Client: The target is the sulfurtransferase TusA: MSETVLDVKGLSCPLPVLKANKALRSLPAGARLTVLATDPASVKDFQAYARETGHALVSFSEGAGLYRFTLRKRKDTVASEAG

The starting minibinder is: NDDDEDDAEEDEGESAPVAKGVARRTIRALKRKFKEAGGSERNRRLVAIMDRLDRILDKLSPSETLRFSRRVQRVAERSMFDVNKWMRIARRFQ

Here is the predicted structure of the unmutated complex.
Amino acid sequence: MSETVLDVKGLSCPLPVLKANKALRSLPAGARLTVLATDPASVKDFQAYARETGHALVSFSEGAGLYRFTLRKRKDTVASEAG
Amino acid sequence: NDDDEDDAEEDEGESAPVAKGVARRTIRALKRKFKEAGGSERNRRLVAIMDRLDRILDKLSPSETLRFSRRVQRVAERSMFDVNKWMRIARRFQ
């Protein structure tokens, strides 16, 4: 599985989460997406996004005005239906 | 027909629970943004519409939620300050 990186630096909410969601829709279950953002609101937004959707927020770091989130698309264990 | 924007009607979307969460978060983020943008008549209407959309979302079936969420995301990305486009969503799913 290739690693996917999404650059949303410079975008303000709600755009970082919207673009991340769009990218995750195209990925298979269990795939990872790394998101690079600069809007400080993104921290709470991605935490809430992961909790509400079931995607895992695998890691989160911040420094020098950059926020890096690694999300893993939910697997068949919760909301995945065959079909 | 392209306005339905289900271009790849297959499973390009997302499950209904995911779509619901995305739509709700988008609506609430936009309400905040419109409140911070000022008290213009347009922005006050946009805030009221976001509240209306939030209530509509609670009443939708899974299939309606998928379509509603897709339209919300599209307007947010392309035309977030366009009152008429948001009202069209509200009327369509009312």

Consultant: Every structure and binding outcome here is a computed prediction, not a measurement.

Client: Assume the binder gets Ser15Leu, Arg25Leu and Arg70Ser. Ser15, in a loop, has no steady contact; Arg25, on helix 1, meets target Ala48, Tyr49 and Glu52; Arg70, on helix 3, sits near the target's like-charged Arg25. Is binding predicted to drop?

Consultant: No, it's predicted to rise, making this the working design. Leu15 reaches target Arg74 and Asp76, Leu25 rests on Val17, Asp45 and Tyr49, and Ser70 sits free. Nonpolar packing or reduced repulsion could help, but the changes can't be separated.

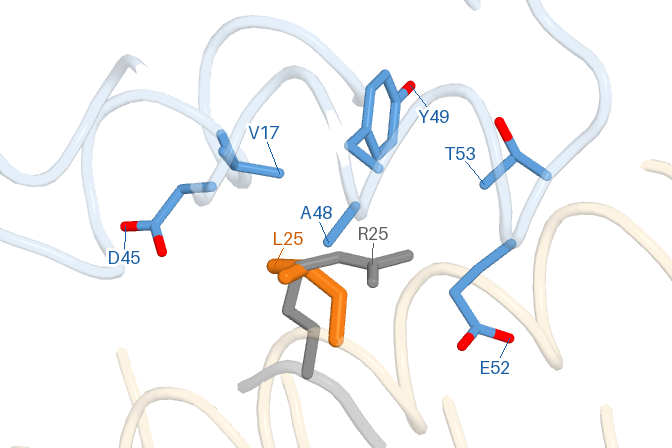
Arg25Leu near target Val17, Asp45 and Tyr49, with the old side chain gray, the new orange and target residues blue. Here and below, any dashes link polar atoms that lie close in one sampled model; only those that persist from model to model count as bonds in the text.

Client: Does Leu25Lys, replacing that leucine against target Val17, Asp45 and Tyr49, strengthen binding?

Consultant: No, predicted binding weakens sharply, and no reliable placement emerges. This partly nonpolar site probably suits leucine better than a slender, charged chain.

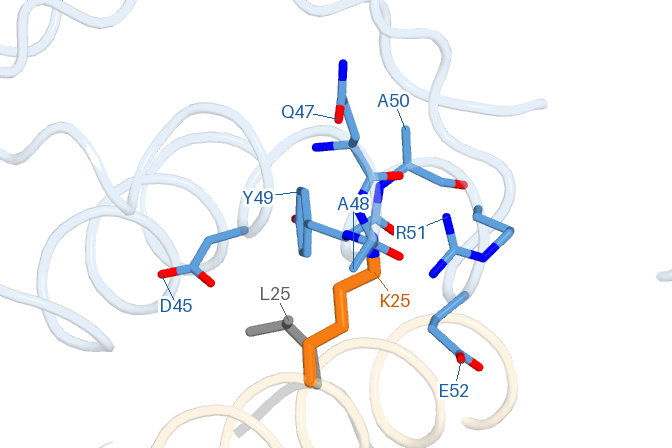
Leu25Lys overlaid on the earlier pose, near target Asp45, Ala48, Tyr49 and Glu52.

Client: Evaluate Val22Gln, Leu25Asp and Gln73Tyr: better, worse or equivalent? Val22 touches target Asn21 and Tyr49, Leu25 holds the same site, and Gln73 touches target Leu18.

Consultant: A far worse binder, by prediction, with no dependable pose. Aspartate near target Asp45 could be repelled, though any of the changes may contribute.

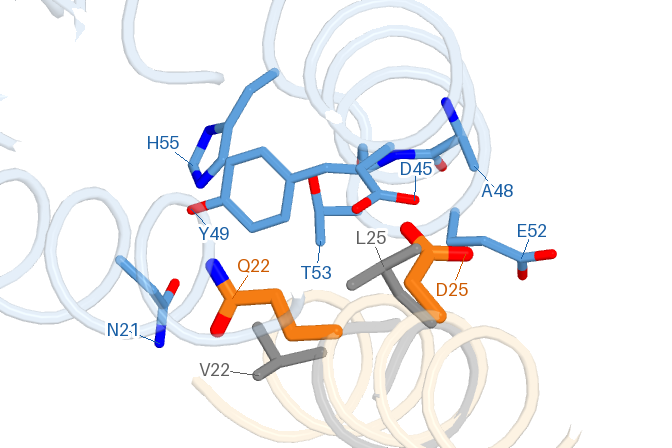
Val22Gln and Leu25Asp overlaid on the earlier pose, near target Asn21, Asp45 and Tyr49.

Client: Val18, on helix 1, lies against target Thr53, His55 and Arg74. Does Val18Tyr disrupt association?

Consultant: Yes, association is predicted to suffer. Tyr18 keeps only Thr53, so the ring may be too bulky for this spot.

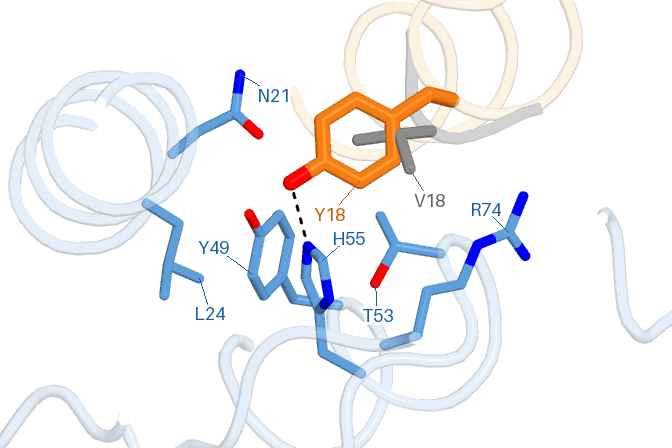
Val18Tyr near target Thr53, His55 and Arg74.

Client: Suppose we make Leu15Ser, Ala29Val and Ser70Arg. Leu15 touches target Arg74 and Asp76, Ala29 grazes Cys13, Pro14 and Asp45, and Ser70 has no steady partner. Is binding predicted to fall?

Consultant: No, it's predicted to rise, and this becomes the working design. Positions 15 and 70 revert, with no steady contacts, while Val29 presses on the residues alanine only grazed. Filling that gap is a plausible reason. Only Leu25 and Val29 now differ from the start.

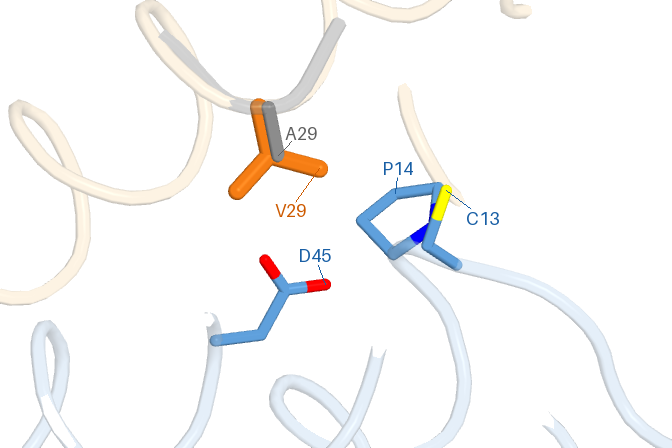
Ala29Val near target Cys13, Pro14 and Asp45.

Client: Gly21, on helix 1, just brushes target Glu52 and Thr53. Does Gly21Leu bring stronger binding?

Consultant: No, modelled binding is much weaker. Leu21 contacts Glu52, but binder Val18 loses target Arg74. Glycine probably lets the helices approach closely, and a side chain gets in the way.

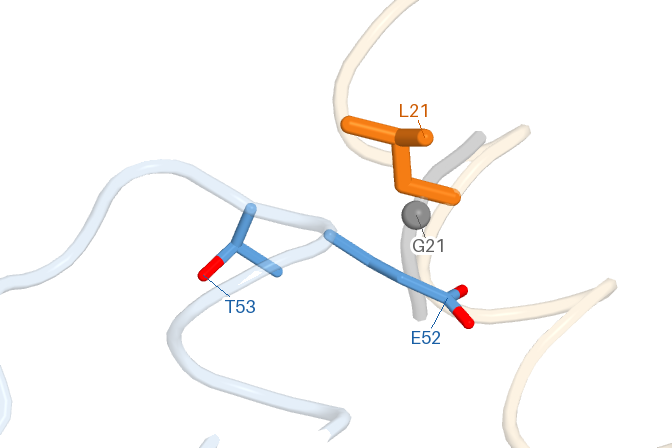
Gly21Leu near target Glu52 and Thr53.

Client: How do Arg24His, Leu25Pro and Lys33Ser rate together? Arg24 touches target Glu52, Leu25 touches Val17, Ala48 and Tyr49, and Lys33 hydrogen-bonds to the Cys13 backbone.

Consultant: The predicted binder is far worse, with no trustworthy placement. Proline may distort helix 1, and the shorter neighbors may not reach their partners.

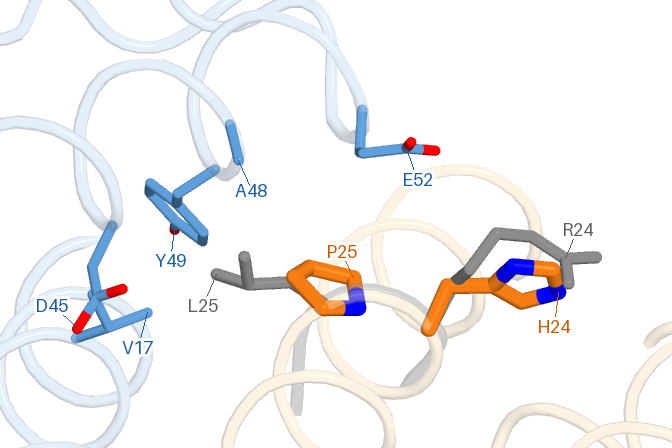
Leu25Pro and Arg24His near target Val17, Tyr49 and Glu52.

Client: Does Lys33His alone disrupt association? The lysine both leans on target Cys13 and bonds to its backbone.

Consultant: Yes, severely, in the prediction. His33 hardly reaches Cys13 and the hydrogen bond disappears. Lysine's length and terminal amine seem to suit this target loop.

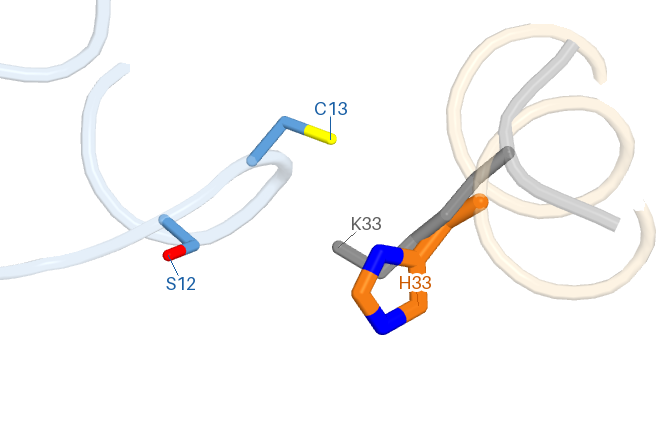
Lys33His near target Ser12 and Cys13.

Client: Assume Val22Pro, Val29Pro and Glu77Asp. Val22 touches target Asn21; Val29 touches Cys13, Pro14 and Asp45; Glu77, on helix 3, touches Leu15 and Leu18 and pairs with Lys22. Is binding predicted to drop?

Consultant: Yes, steeply. The binder adopts a different pose, and none of the new residues holds a steady contact. Prolines lack the backbone hydrogen a helix needs, a likely cause, though the shorter acid may matter too.

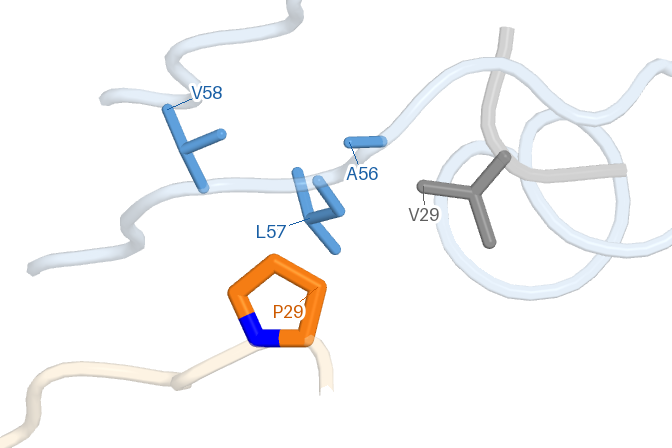
Val29Pro with both binders superimposed, showing target Ala56, Leu57 and Val58.

Client: Do Asp11Met, Gly21Gln and Leu25Lys strengthen binding? Asp11, in a loop, pairs with target Arg25; Gly21 skims Glu52 and Thr53; Leu25 touches Val17, Ala48 and Tyr49.

Consultant: No, computed binding weakens greatly, and the pose shifts. Met11 has no steady partner, Gln21 hydrogen-bonds to target Glu52, and Lys25 forms a salt bridge with Asp45. Those polar contacts apparently can't make up for crowding and lost packing.

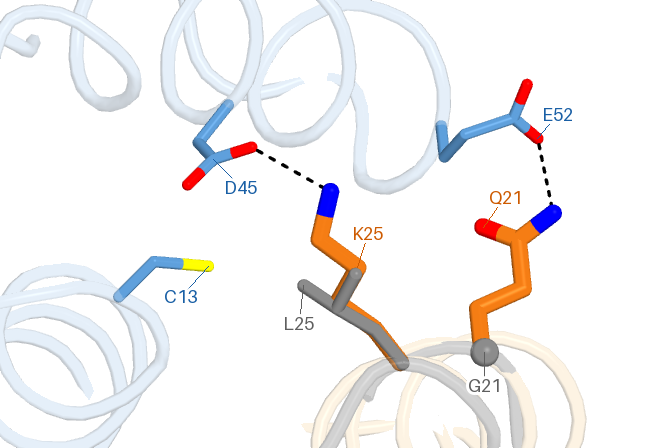
Leu25Lys and Gly21Gln with both binders superimposed, near target Cys13, Asp45 and Glu52.

Client: Evaluate Val18Leu, Leu25Tyr and Arg32Tyr. Val18 touches target Thr53, His55 and Arg74; Leu25 touches Val17, Ala48 and Tyr49; Arg32 pairs with Asp45.

Consultant: A much worse binder is predicted, in a shifted pose. Leu18 keeps only Thr53, and Tyr32 loses the salt bridge. Tyr25 meets target Pro14 and Val17 and hydrogen-bonds to Asp45. The loss can't be pinned on any single change.

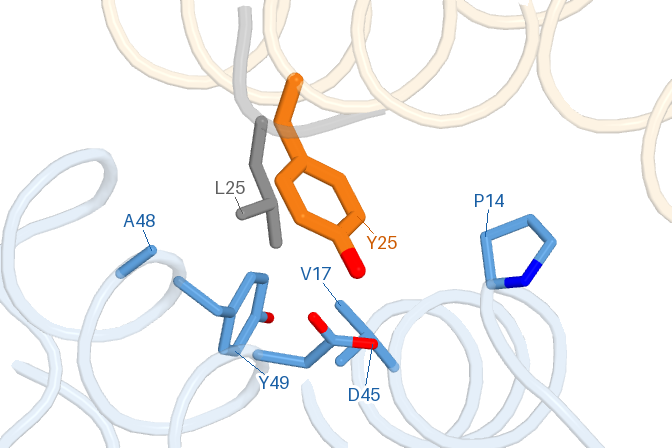
Leu25Tyr near target Pro14, Val17, Asp45 and Tyr49.

Client: Does Leu25Trp, at that same site on target Val17, Ala48 and Tyr49, disrupt association?

Consultant: No, association is predicted to improve, giving a new working design. Trp25 keeps those partners, adds Pro14, Leu18, Asp45 and Glu52, and hydrogen-bonds to the Asp45 backbone. Its broad ring probably fills a hollow that leucine only partly occupies, while offering an NH to bond with.

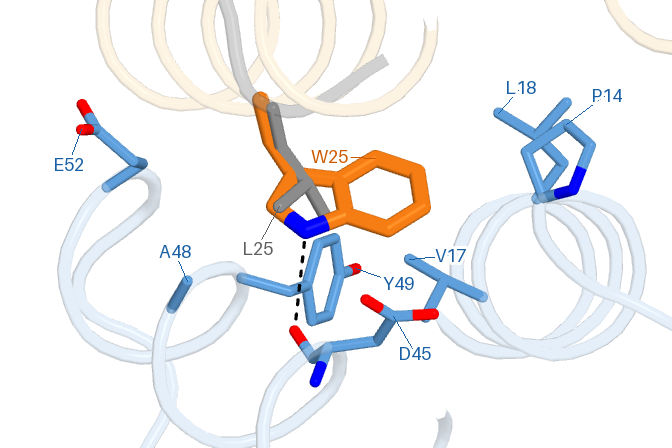
Leu25Trp among target Pro14, Val17, Leu18, Asp45, Ala48, Tyr49 and Glu52.

Client: Leu30, on helix 1, rests on target Pro14. With Leu30Ile, is binding predicted to drop?

Consultant: No, it's predicted to stay about level, so the working design keeps leucine. Ile30 has no steady contact, suggesting this one contributes little.

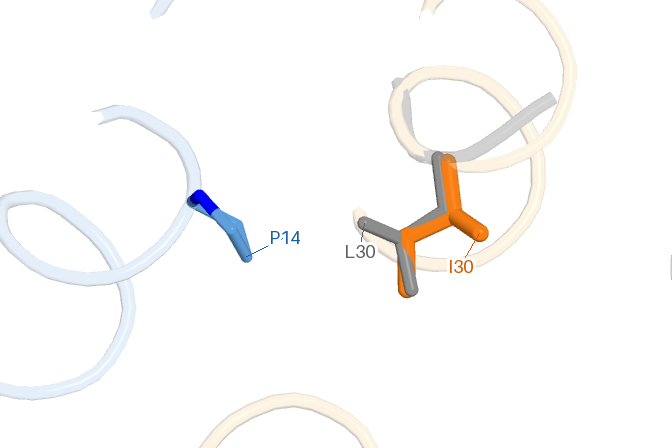
Leu30Ile near target Pro14.

Client: Do Gly13Gln, Val22Tyr and Ala76Leu bring stronger binding? Gly13, in a loop, grazes target Arg25 and Lys73; Val22 touches Asn21 and Tyr49; Ala76, on helix 3, skims Pro14 and Leu18.

Consultant: No, predicted binding weakens. Gln13's backbone bonds to target Lys73, Tyr22 adds Leu18, and Leu76 settles on Pro14 and Leu18. However, binder Trp25 loses target Leu18, and Glu77 loses Leu15. The added bulk may displace better contacts.

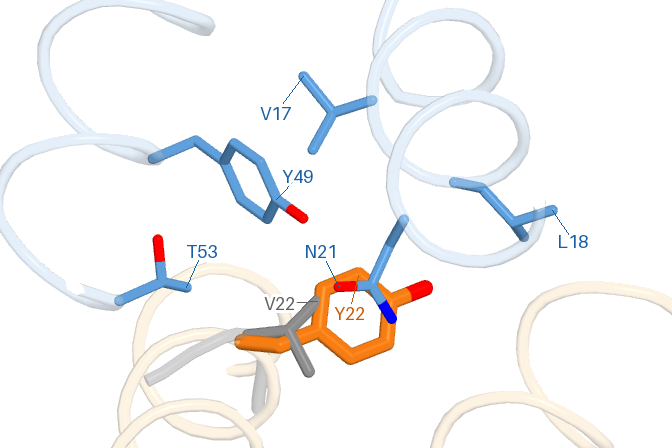
Val22Tyr near target Leu18, Asn21 and Tyr49.

Client: Is Val18Thr better, worse or equivalent? The valine still touches target Thr53, His55 and Arg74.

Consultant: Roughly equivalent in the prediction, so valine stays. Thr18 keeps only Thr53, just as tyrosine did, so contacts don't explain their different outcomes. Threonine's valine-like size and shape may be what counts.

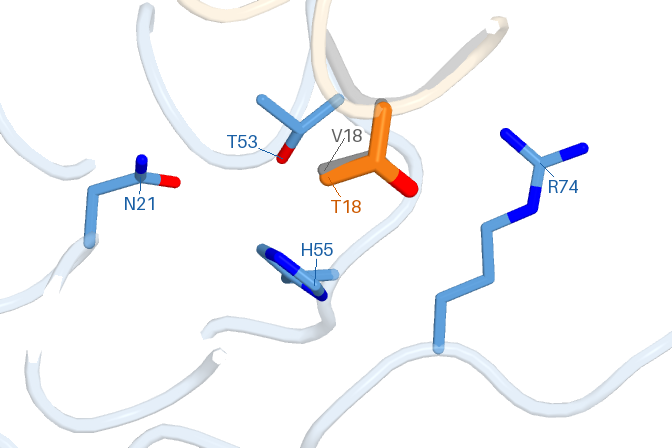
Val18Thr near target Thr53, His55 and Arg74.

Client: Do Glu14Gln, Gly21Arg and Val22Thr disrupt association? Glu14, in a loop, bonds to target Asn21 and pairs with Arg25; Gly21 brushes Glu52 and Thr53; Val22 touches Asn21 and Tyr49.

Consultant: Yes, modelled association is heavily disrupted. Gln14 keeps Asn21 but loses the salt bridge, Arg21 contacts Glu52, and Thr22 scarcely reaches Tyr49. Crowding at position 21 would fit the other replacements there, though it isn't isolated here.

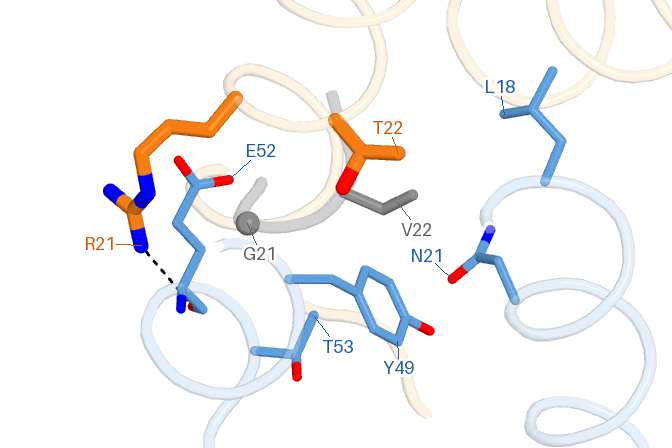
Val22Thr and Gly21Arg near target Asn21, Tyr49, Glu52 and Thr53.

Client: Which design is best overall?

Consultant: The one carrying Arg25Trp and Ala29Val, predicted to bind far better than the start, with a confidently modelled interface: NDDDEDDAEEDEGESAPVAKGVARWTIRVLKRKFKEAGGSERNRRLVAIMDRLDRILDKLSPSETLRFSRRVQRVAERSMFDVNKWMRIARRFQ

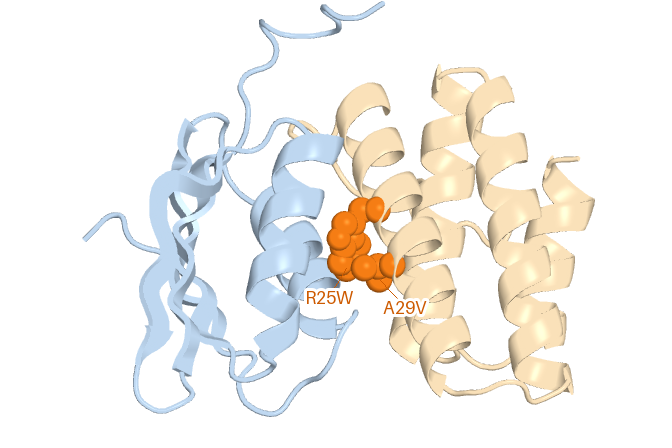
The final complex, with the target pale blue, the binder pale orange and the changed side chains as orange spheres.

Client: What does this target want from a binder?

Consultant: The predictions favor a binder helix centered on tryptophan at 25, against target Pro14, Val17, Leu18 and Tyr49. Around it they favor glycine at 21, a compact branched residue at 18, valine at 22 and 29, and lysine at 33 reaching the target's Cys13 backbone. Position 30 tolerates isoleucine.

The best model also has salt bridges, their individual worth untested: binder Glu14 with target Arg25, binder Arg28 with target Glu52, and binder Glu77 with target Lys19 and Lys22.

The predictions disfavor lysine at 25, histidine at 33 and bulk at 18 or 21. Prolines in helix 1 and aspartate at 25 also look risky, though they appear only alongside other changes.